This site mixes nonpolar and aromatic side chains with charged ones, spread over helices and loops, so a binder must cover greasy surface without stranding a charge. The target is eukaryotic translation initiation factor 4E type 2 from Blastocystis, and the binder is a helical minibinder of 63 residues. All complexes here are computer models, and all binding outcomes are predictions drawn from them, not measurements.

Target sequence: MDNVEDRRDHPLWNEYRFWRTMEYGSNKEEYEHGLQSLGSCKTVEEFWKLYCSLPVIGTEGTTNYSFFRNGIEPLWEDPANANGGRITVSLGESQLLPYLWETLLLTTIGEQFNVGKEICGVSVTVKKDGTTLCVWTRTAGNMKVTNQIESVLKTVWNAPYNIRFFYKRNHIAPDPASKPDRKPAASEGKPAAPERAAVPERSAAKKKPVANRFAFLFDDDE

Starting binder: MIKEILYKAVDEYGLFPDPLLYLAYLRLFKELYDPNGPKTKEEAEELVEEYKEAVERYKKEKQ

Predicted starting complex, target first:
Amino acid sequence: MDNVEDRRDHPLWNEYRFWRTMEYGSNKEEYEHGLQSLGSCKTVEEFWKLYCSLPVIGTEGTTNYSFFRNGIEPLWEDPANANGGRITVSLGESQLLPYLWETLLLTTIGEQFNVGKEICGVSVTVKKDGTTLCVWTRTAGNMKVTNQIESVLKTVWNAPYNIRFFYKRNHIAPDPASKPDRKPAASEGKPAAPERAAVPERSAAKKKPVANRFAFLFDDDE
Amino acid sequence: MIKEILYKAVDEYGLFPDPLLYLAYLRLFKELYDPNGPKTKEEAEELVEEYKEAVERYKKEKQ
Repeated sequence: MDNVEDRRDHPLWNEYRFWRTMEYGSNKEEYEHGLQSLGSCKTVEEFWKLYCSLPVIGTEGTTNYSFFRNGIEPLWEDPANANGGRITVSLGESQLLPYLWETLLLTTIGEQFNVGKEICGVSVTVKKDGTTLCVWTRTAGNMKVTNQIESVLKTVWNAPYNIRFFYKRNHIAPDPASKPDRKPAASEGKPAAPERAAVPERSAAKKKPVANRFAFLFDDDE
Repeated sequence: MIKEILYKAVDEYGLFPDPLLYLAYLRLFKELYDPNGPKTKEEAEELVEEYKEAVERYKKEKQ
């Protein structure tokens, strides 16, 4: 008789779907061949049940996860993505990845970006040489939308460092007839030798915020 | 029991226009499904109090 749980469902504004690709190499065809739907969610309960069933991000090999509005595939060929782009954040080795990814997902299901239908989905790509987080937008080149998304992410991530955003269009390769690659340019103009930047290691206190799941609400100045 | 404590807190604080408060609400909600979530009534009550204190502090600092 514990079937009053229907009254506790908390609907999302939109239905979203998780996707995963594993075992892909460095090319798009392998990514697309391995693309697998992991299920969709219409409620906060379904979201957490699905999300908590997945391995912690960053603990698998080369992997891509995507979380897109239902009906939009995480492919640039999808009509919703074809003329859009991706707001991209590249991470080196970072212990913040699970937090950043989770926060990105929560901001998405909560519709906190406030850019209407411009959010097609979000993704994370973990590779040996680095990790990339992306927000996929419907309209490339819309700086009002891009600035709004970046502003929200800076607020909700509240990272201890300045996060750099790069925008990339979901551009299809140029017409083959319009740019031959046959000029082997002699590399002239040798630049001055690059400085060997020994980035000083900051042995900052190793205060991990692991124990406080609400610490992101605050700026923790000393 | 534990679900009852957490759902009461979740239902009490609903959706917020502030994105950080909404994320805090969703993170409380996660504890129903996190394998490392509270295992006892006392742990659930402590978690709810931690959440309420954080929300109240945030609201004060935002004013």

Every substitution is in the binder. Each mutant is made from the running best and compared with it.

## Mutant 1: L28→R

Binder L28, in helix 2, grazes target F214. The predicted effect of L28→R is much weaker binding. The arginine finds no steady partner, while binder A24 loses target L217 and binder L47 loses target F214. A charge here may unsettle the nonpolar packing nearby. The starting design remains the running best.

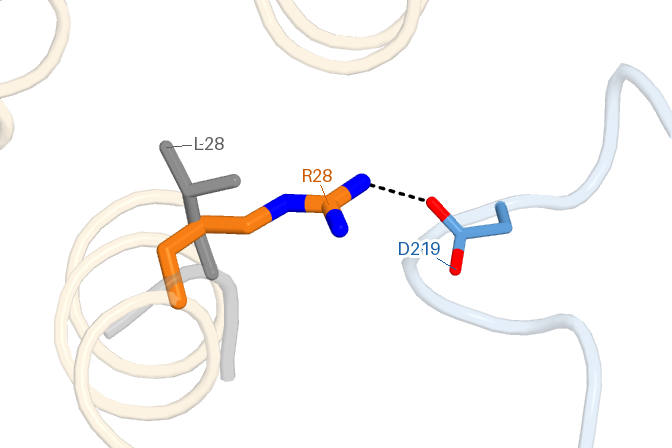
L28→R near target D219, with the old side chain gray, the new one orange and target residues blue. In every panel, a dashed line is a polar contact in that particular model; the description keeps to bonds found in a majority of the models.

## Mutant 2: E61→R

Binder E61, near the end of helix 3, only brushes target F218. With E61→R, the target is predicted to find the binder an essentially unchanged partner. The arginine lies against target F218 and hydrogen-bonds to the backbone of target L217, but binder Y58 loses target F218. Gains and losses may cancel, and E61 stays.

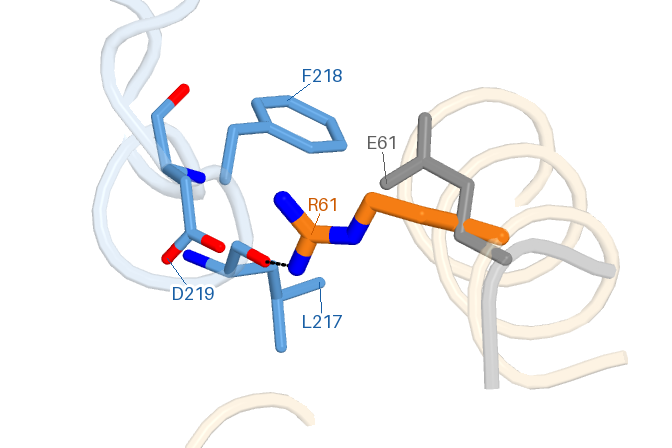
E61→R with target L217, F218 and D219.

## Mutant 3: V10→I

Binder V10, in helix 1, makes glancing contact with target H10. For this binder, V10→I is predicted to help binding. Isoleucine touches the histidine just as lightly, so the contacts do not explain the gain. This mutant becomes the running best.

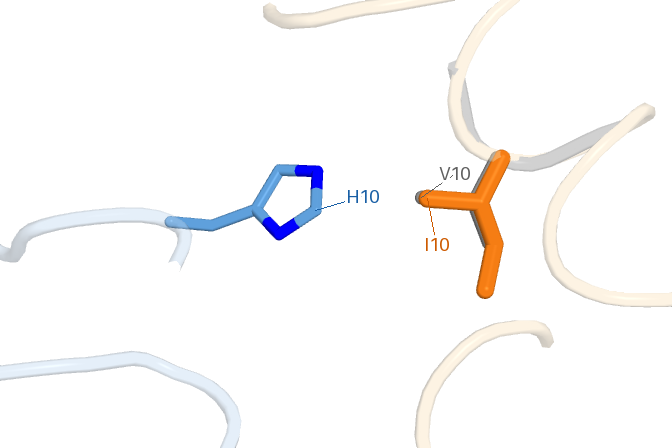
V10→I beside target H10.

## Mutant 4: L23→I + F29→I

In helix 2, binder L23 rests on target L106, V156 and F216, and binder F29 on target H10, V44, E45 and W48. With L23→I + F29→I, affinity is expected to increase. Both isoleucines keep those partners. Binder Y7 gains a hydrogen bond to target E45, and binder A24 and Y25 gain contact with target F214 and H10, respectively. The helix may seat better, though neither substitution can be credited alone. Both join the running best.

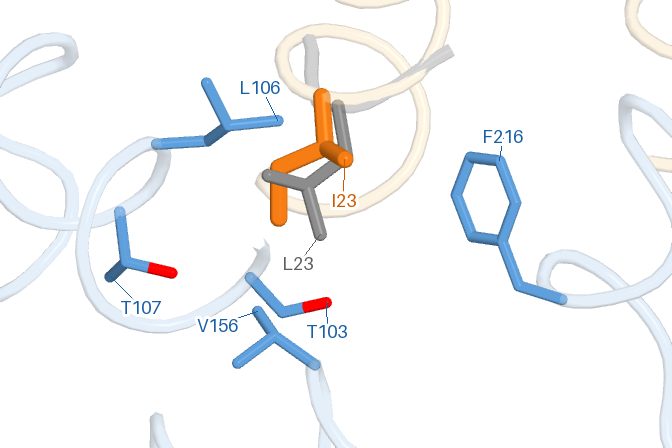
L23→I among target T103, L106, T107, V156 and F216.

## Mutant 5: L26→K + K30→F

In helix 2, binder L26 packs against target V44, L106 and I109, with a backbone hydrogen bond to target W48. Binder K30 lies on target W48 and C52 and forms a salt bridge with target E102. The computed effect of L26→K + K30→F is far weaker binding. No reliable binding pose emerges. Putting a charge in a greasy patch and removing a salt bridge could each be responsible, and neither substitution is kept.

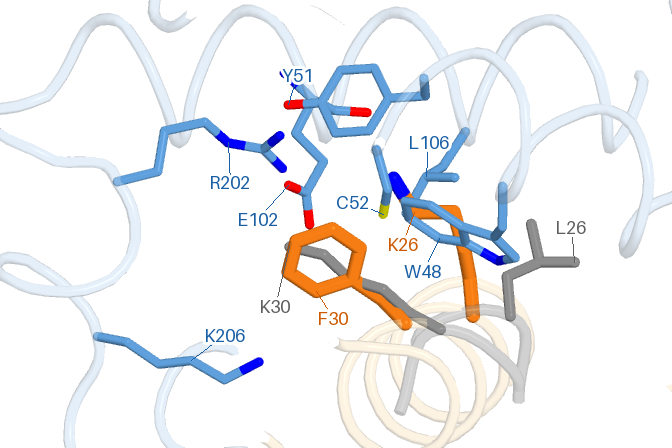
L26→K + K30→F laid onto the earlier design's pose, near target W48, C52, E102 and L106.

## Mutant 6: F16→Q

Binder F16 sits in a loop, without steady target contact. After F16→Q, the target is expected to hold the binder about as tightly as before. Glutamine also makes no steady contact, which probably explains the tolerance, and new contacts elsewhere bring no clear benefit. F16 stays.

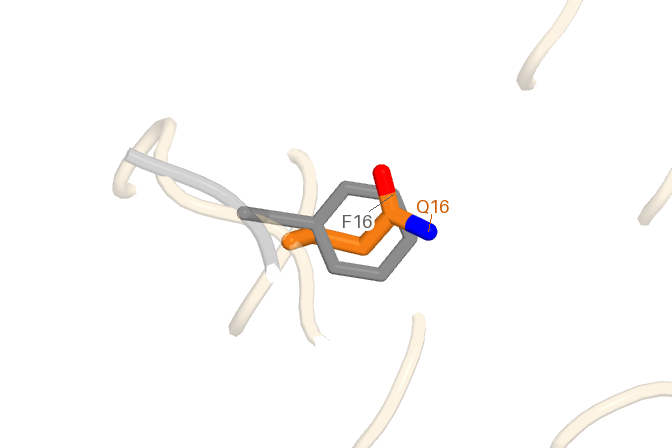
F16→Q, with no target residue close enough to be drawn.

## Mutant 7: E50→P

Binder E50, within helix 3, leans on target F214. E50→P is predicted to hinder binding severely. Proline loses that contact, binder I23 loses target F216, and binder Y7 loses target H10 and E45. Lacking a backbone NH, proline probably distorts the helix, with effects across the interface. It is discarded.

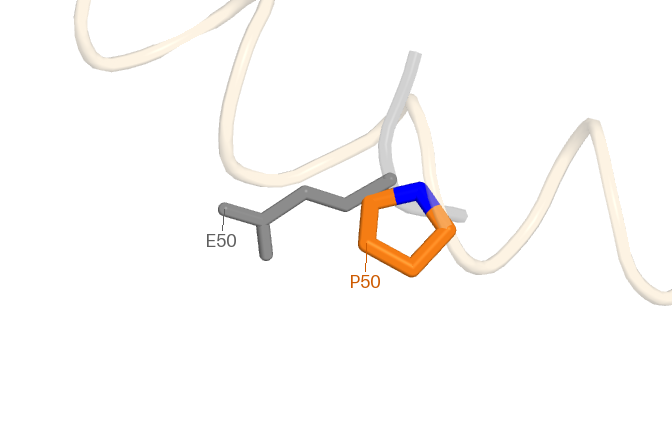
E50→P with the old binder laid onto the new pose and no target residue close enough to be drawn.

## Mutant 8: A24→D + Y58→K

Binder A24 in helix 2 touches target F214 and L217, and binder Y58 in helix 3 touches target L217 and F218. With A24→D + Y58→K, modelled affinity falls sharply. Neither new residue holds a steady contact, and binder L20 and I23 both lose target F216. Charges likely suit this nonpolar loop poorly, though their separate costs are unknown. The pair is dropped.

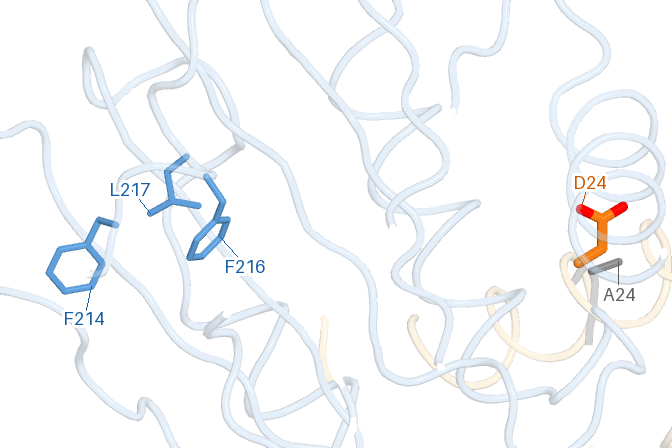
A24→D near target F214, F216 and L217.

## Mutant 9: I23→V + R27→E

Binder I23 contacts target L106, V156 and F216. One turn along, binder R27 forms a salt bridge with target E102, hydrogen-bonds to target T103 and lies against target L106 and F216. The expected result of I23→V + R27→E is much weaker binding. The model yields no trustworthy pose. Glutamate may repel target E102, and valine may underfill its patch, but the two effects cannot be separated. Neither is kept.

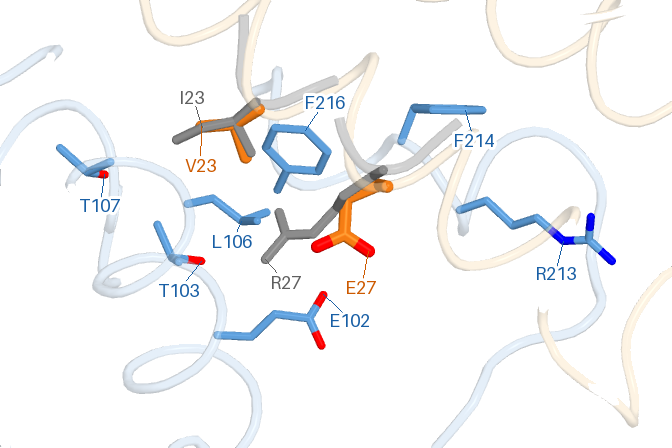
I23→V + R27→E laid onto the earlier design's pose, near target E102, T103, L106 and F216.

## Mutant 10: K30→V

Binder K30 runs across target W48 and C52 and pairs with target E102. With K30→V, the target is predicted to find the binder a far looser partner. This substitution alone leaves no dependable pose. Valine, like the phenylalanine in mutant 5, cannot form the salt bridge, suggesting that the position needs lysine's charge and reach. K30 stays.

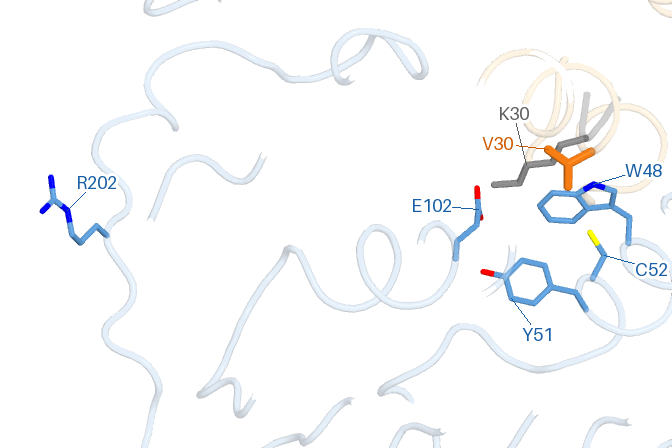
K30→V near target W48, Y51, C52 and E102.

## Mutant 11: L20→F

Binder L20, early in helix 2, nestles against target V156 and F216. L20→F is expected to hinder binding. The ring keeps both partners and adds target T155 and L217, but binder Y58 loses target F218. The extra bulk may displace the target's loop, so leucine is retained.

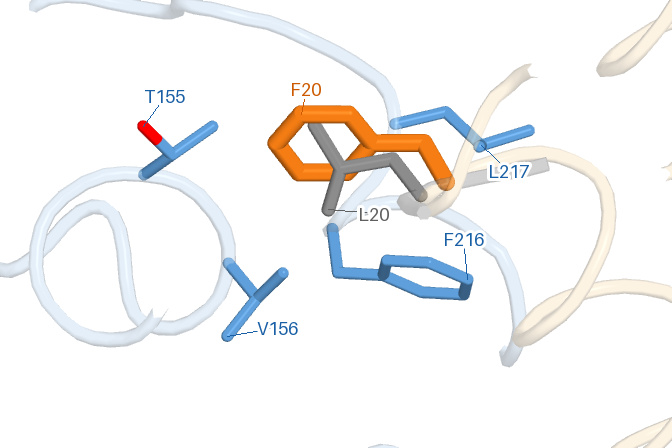
L20→F among target T155, V156, F216 and L217.

## Mutant 12: Y33→E + E50→Q

Binder Y33, late in helix 2, covers target E45, W48, K49 and C52, while binder E50 touches target F214. With Y33→E + E50→Q, affinity is predicted to drop steeply. E33 forms a salt bridge with target R7 but sits near the like charge of target E45, and Q50 only skims target A211 and F214. Binder I29 loses target W48, and binder K30 loses its salt bridge. Lost aromatic cover and repulsion are plausible causes, though Q50 may contribute. Both are discarded.

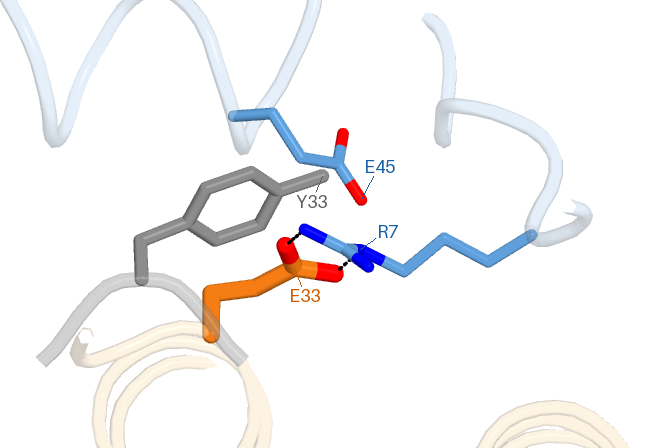
Y33→E near target R7 and E45, with the old binder laid onto the new pose.

## Mutant 13: A24→I

Binder A24 fits against target F214 and L217. The modelled effect of A24→I is much weaker binding. Isoleucine keeps both partners and contacts are added elsewhere, so the contacts alone do not explain the loss. The space may suit only a small residue, which would also fit the aspartate in mutant 8. Alanine stays.

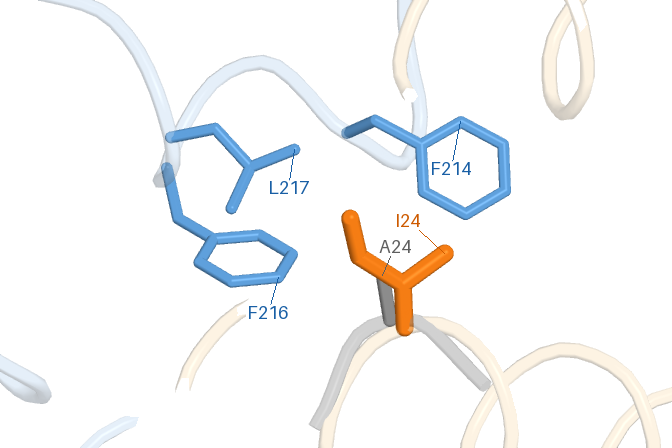
A24→I against target F214, F216 and L217.

## Mutant 14: E49→K

Binder E49, in helix 3, has no lasting target contact. Given E49→K, the target is predicted to find the binder neither a tighter nor a looser partner. Lysine makes no lasting contact either, so the reversed charge probably goes unfelt. The running best is unchanged.

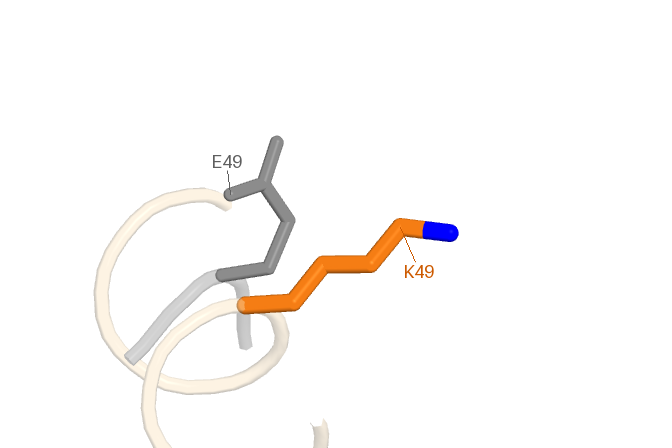
E49→K, with no target residue near enough to be drawn.

## Mutant 15: E61→L

Binder E61 lightly touches target F218. E61→L is predicted to be roughly binding-neutral. Leucine's contact is equally faint, while binder A24 loses target F214 and binder Y58 loses target F218. With acidic, basic and nonpolar residues faring alike, position 61 appears peripheral. E61 again stays.

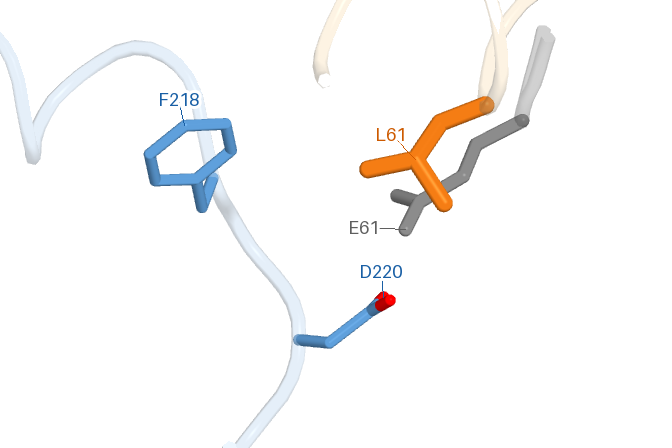
E61→L near target F218 and D220.

## Mutant 16: Y22→N

Binder Y22, in helix 2, lies against target G110 and Q112. With Y22→N, affinity is expected to rise. Asparagine keeps only target Q112. Binder A24 gains target F216, binder Y25 hydrogen-bonds to target H10, and binder Y7 trades target R8, H10 and E45 for target R7. A smaller side chain may let the helix settle more comfortably. This mutant becomes the running best.

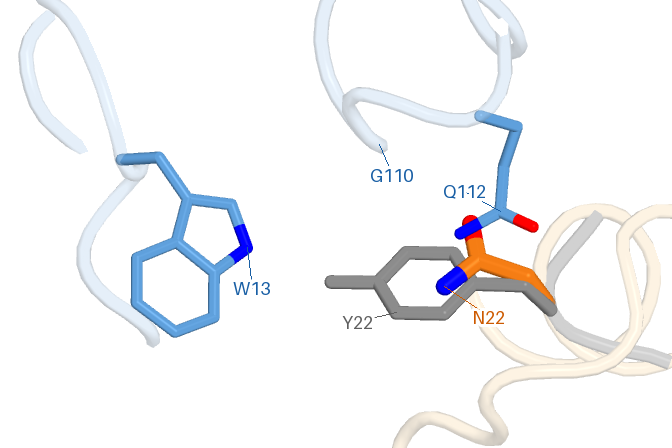
Y22→N near target W13, G110 and Q112.

## Mutant 17: L20→D + R27→M

Binder L20 contacts target T155, V156 and F216. Binder R27 lies along target Y99, L106 and F216 and makes polar bonds to target E102 and T103. The predicted effect of L20→D + R27→M is far weaker binding. D20 touches only target L217, and M27 only target F216. Lost nonpolar packing and lost polar bonds could both matter, and the pair is dropped.

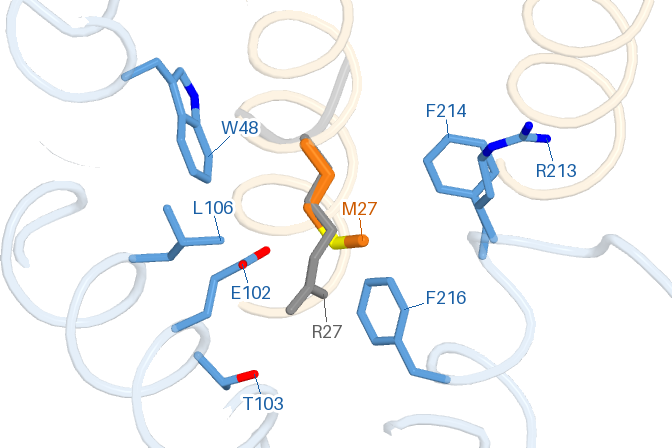
R27→M near target E102, T103, L106 and F216.

## The resulting design

The best design overall is mutant 16, carrying V10→I + Y22→N + L23→I + F29→I. It is predicted to bind far better than the start, and its interface is modelled with confidence.

Final binder: MIKEILYKAIDEYGLFPDPLLNIAYLRLIKELYDPNGPKTKEEAEELVEEYKEAVERYKKEKQ

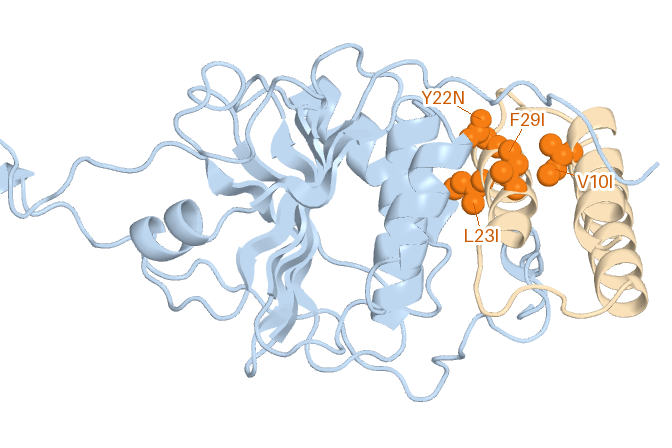
The whole final complex, with the target pale blue, the binder pale orange and side chains that differ from the start shown as orange spheres.

## What the target wants

The predictions favor an interface carried by binder helix 2. Aliphatic residues at binder positions 20, 23, 26 and 29 cover target V44, W48, L106, I109, V156 and F216, and binder Y33 adds aromatic cover over target W48. Long, positive side chains at binder 27 and 30 pair with target E102. The evidence is clearest for K30, since R27 changes only alongside other substitutions.

The models also favor alanine at binder 24, asparagine over tyrosine at 22, and isoleucine over valine at 10. An intact helix 3 lets binder L47, Y51, A54 and Y58 meet target F214, L217 and F218. Binder positions 16, 49 and 61 tolerate the substitutions tried.

The predictions argue against extra bulk at binder 20 and 24, proline within helix 3, new charges beside the target's nonpolar patches, and acidic residues facing target E45 or E102.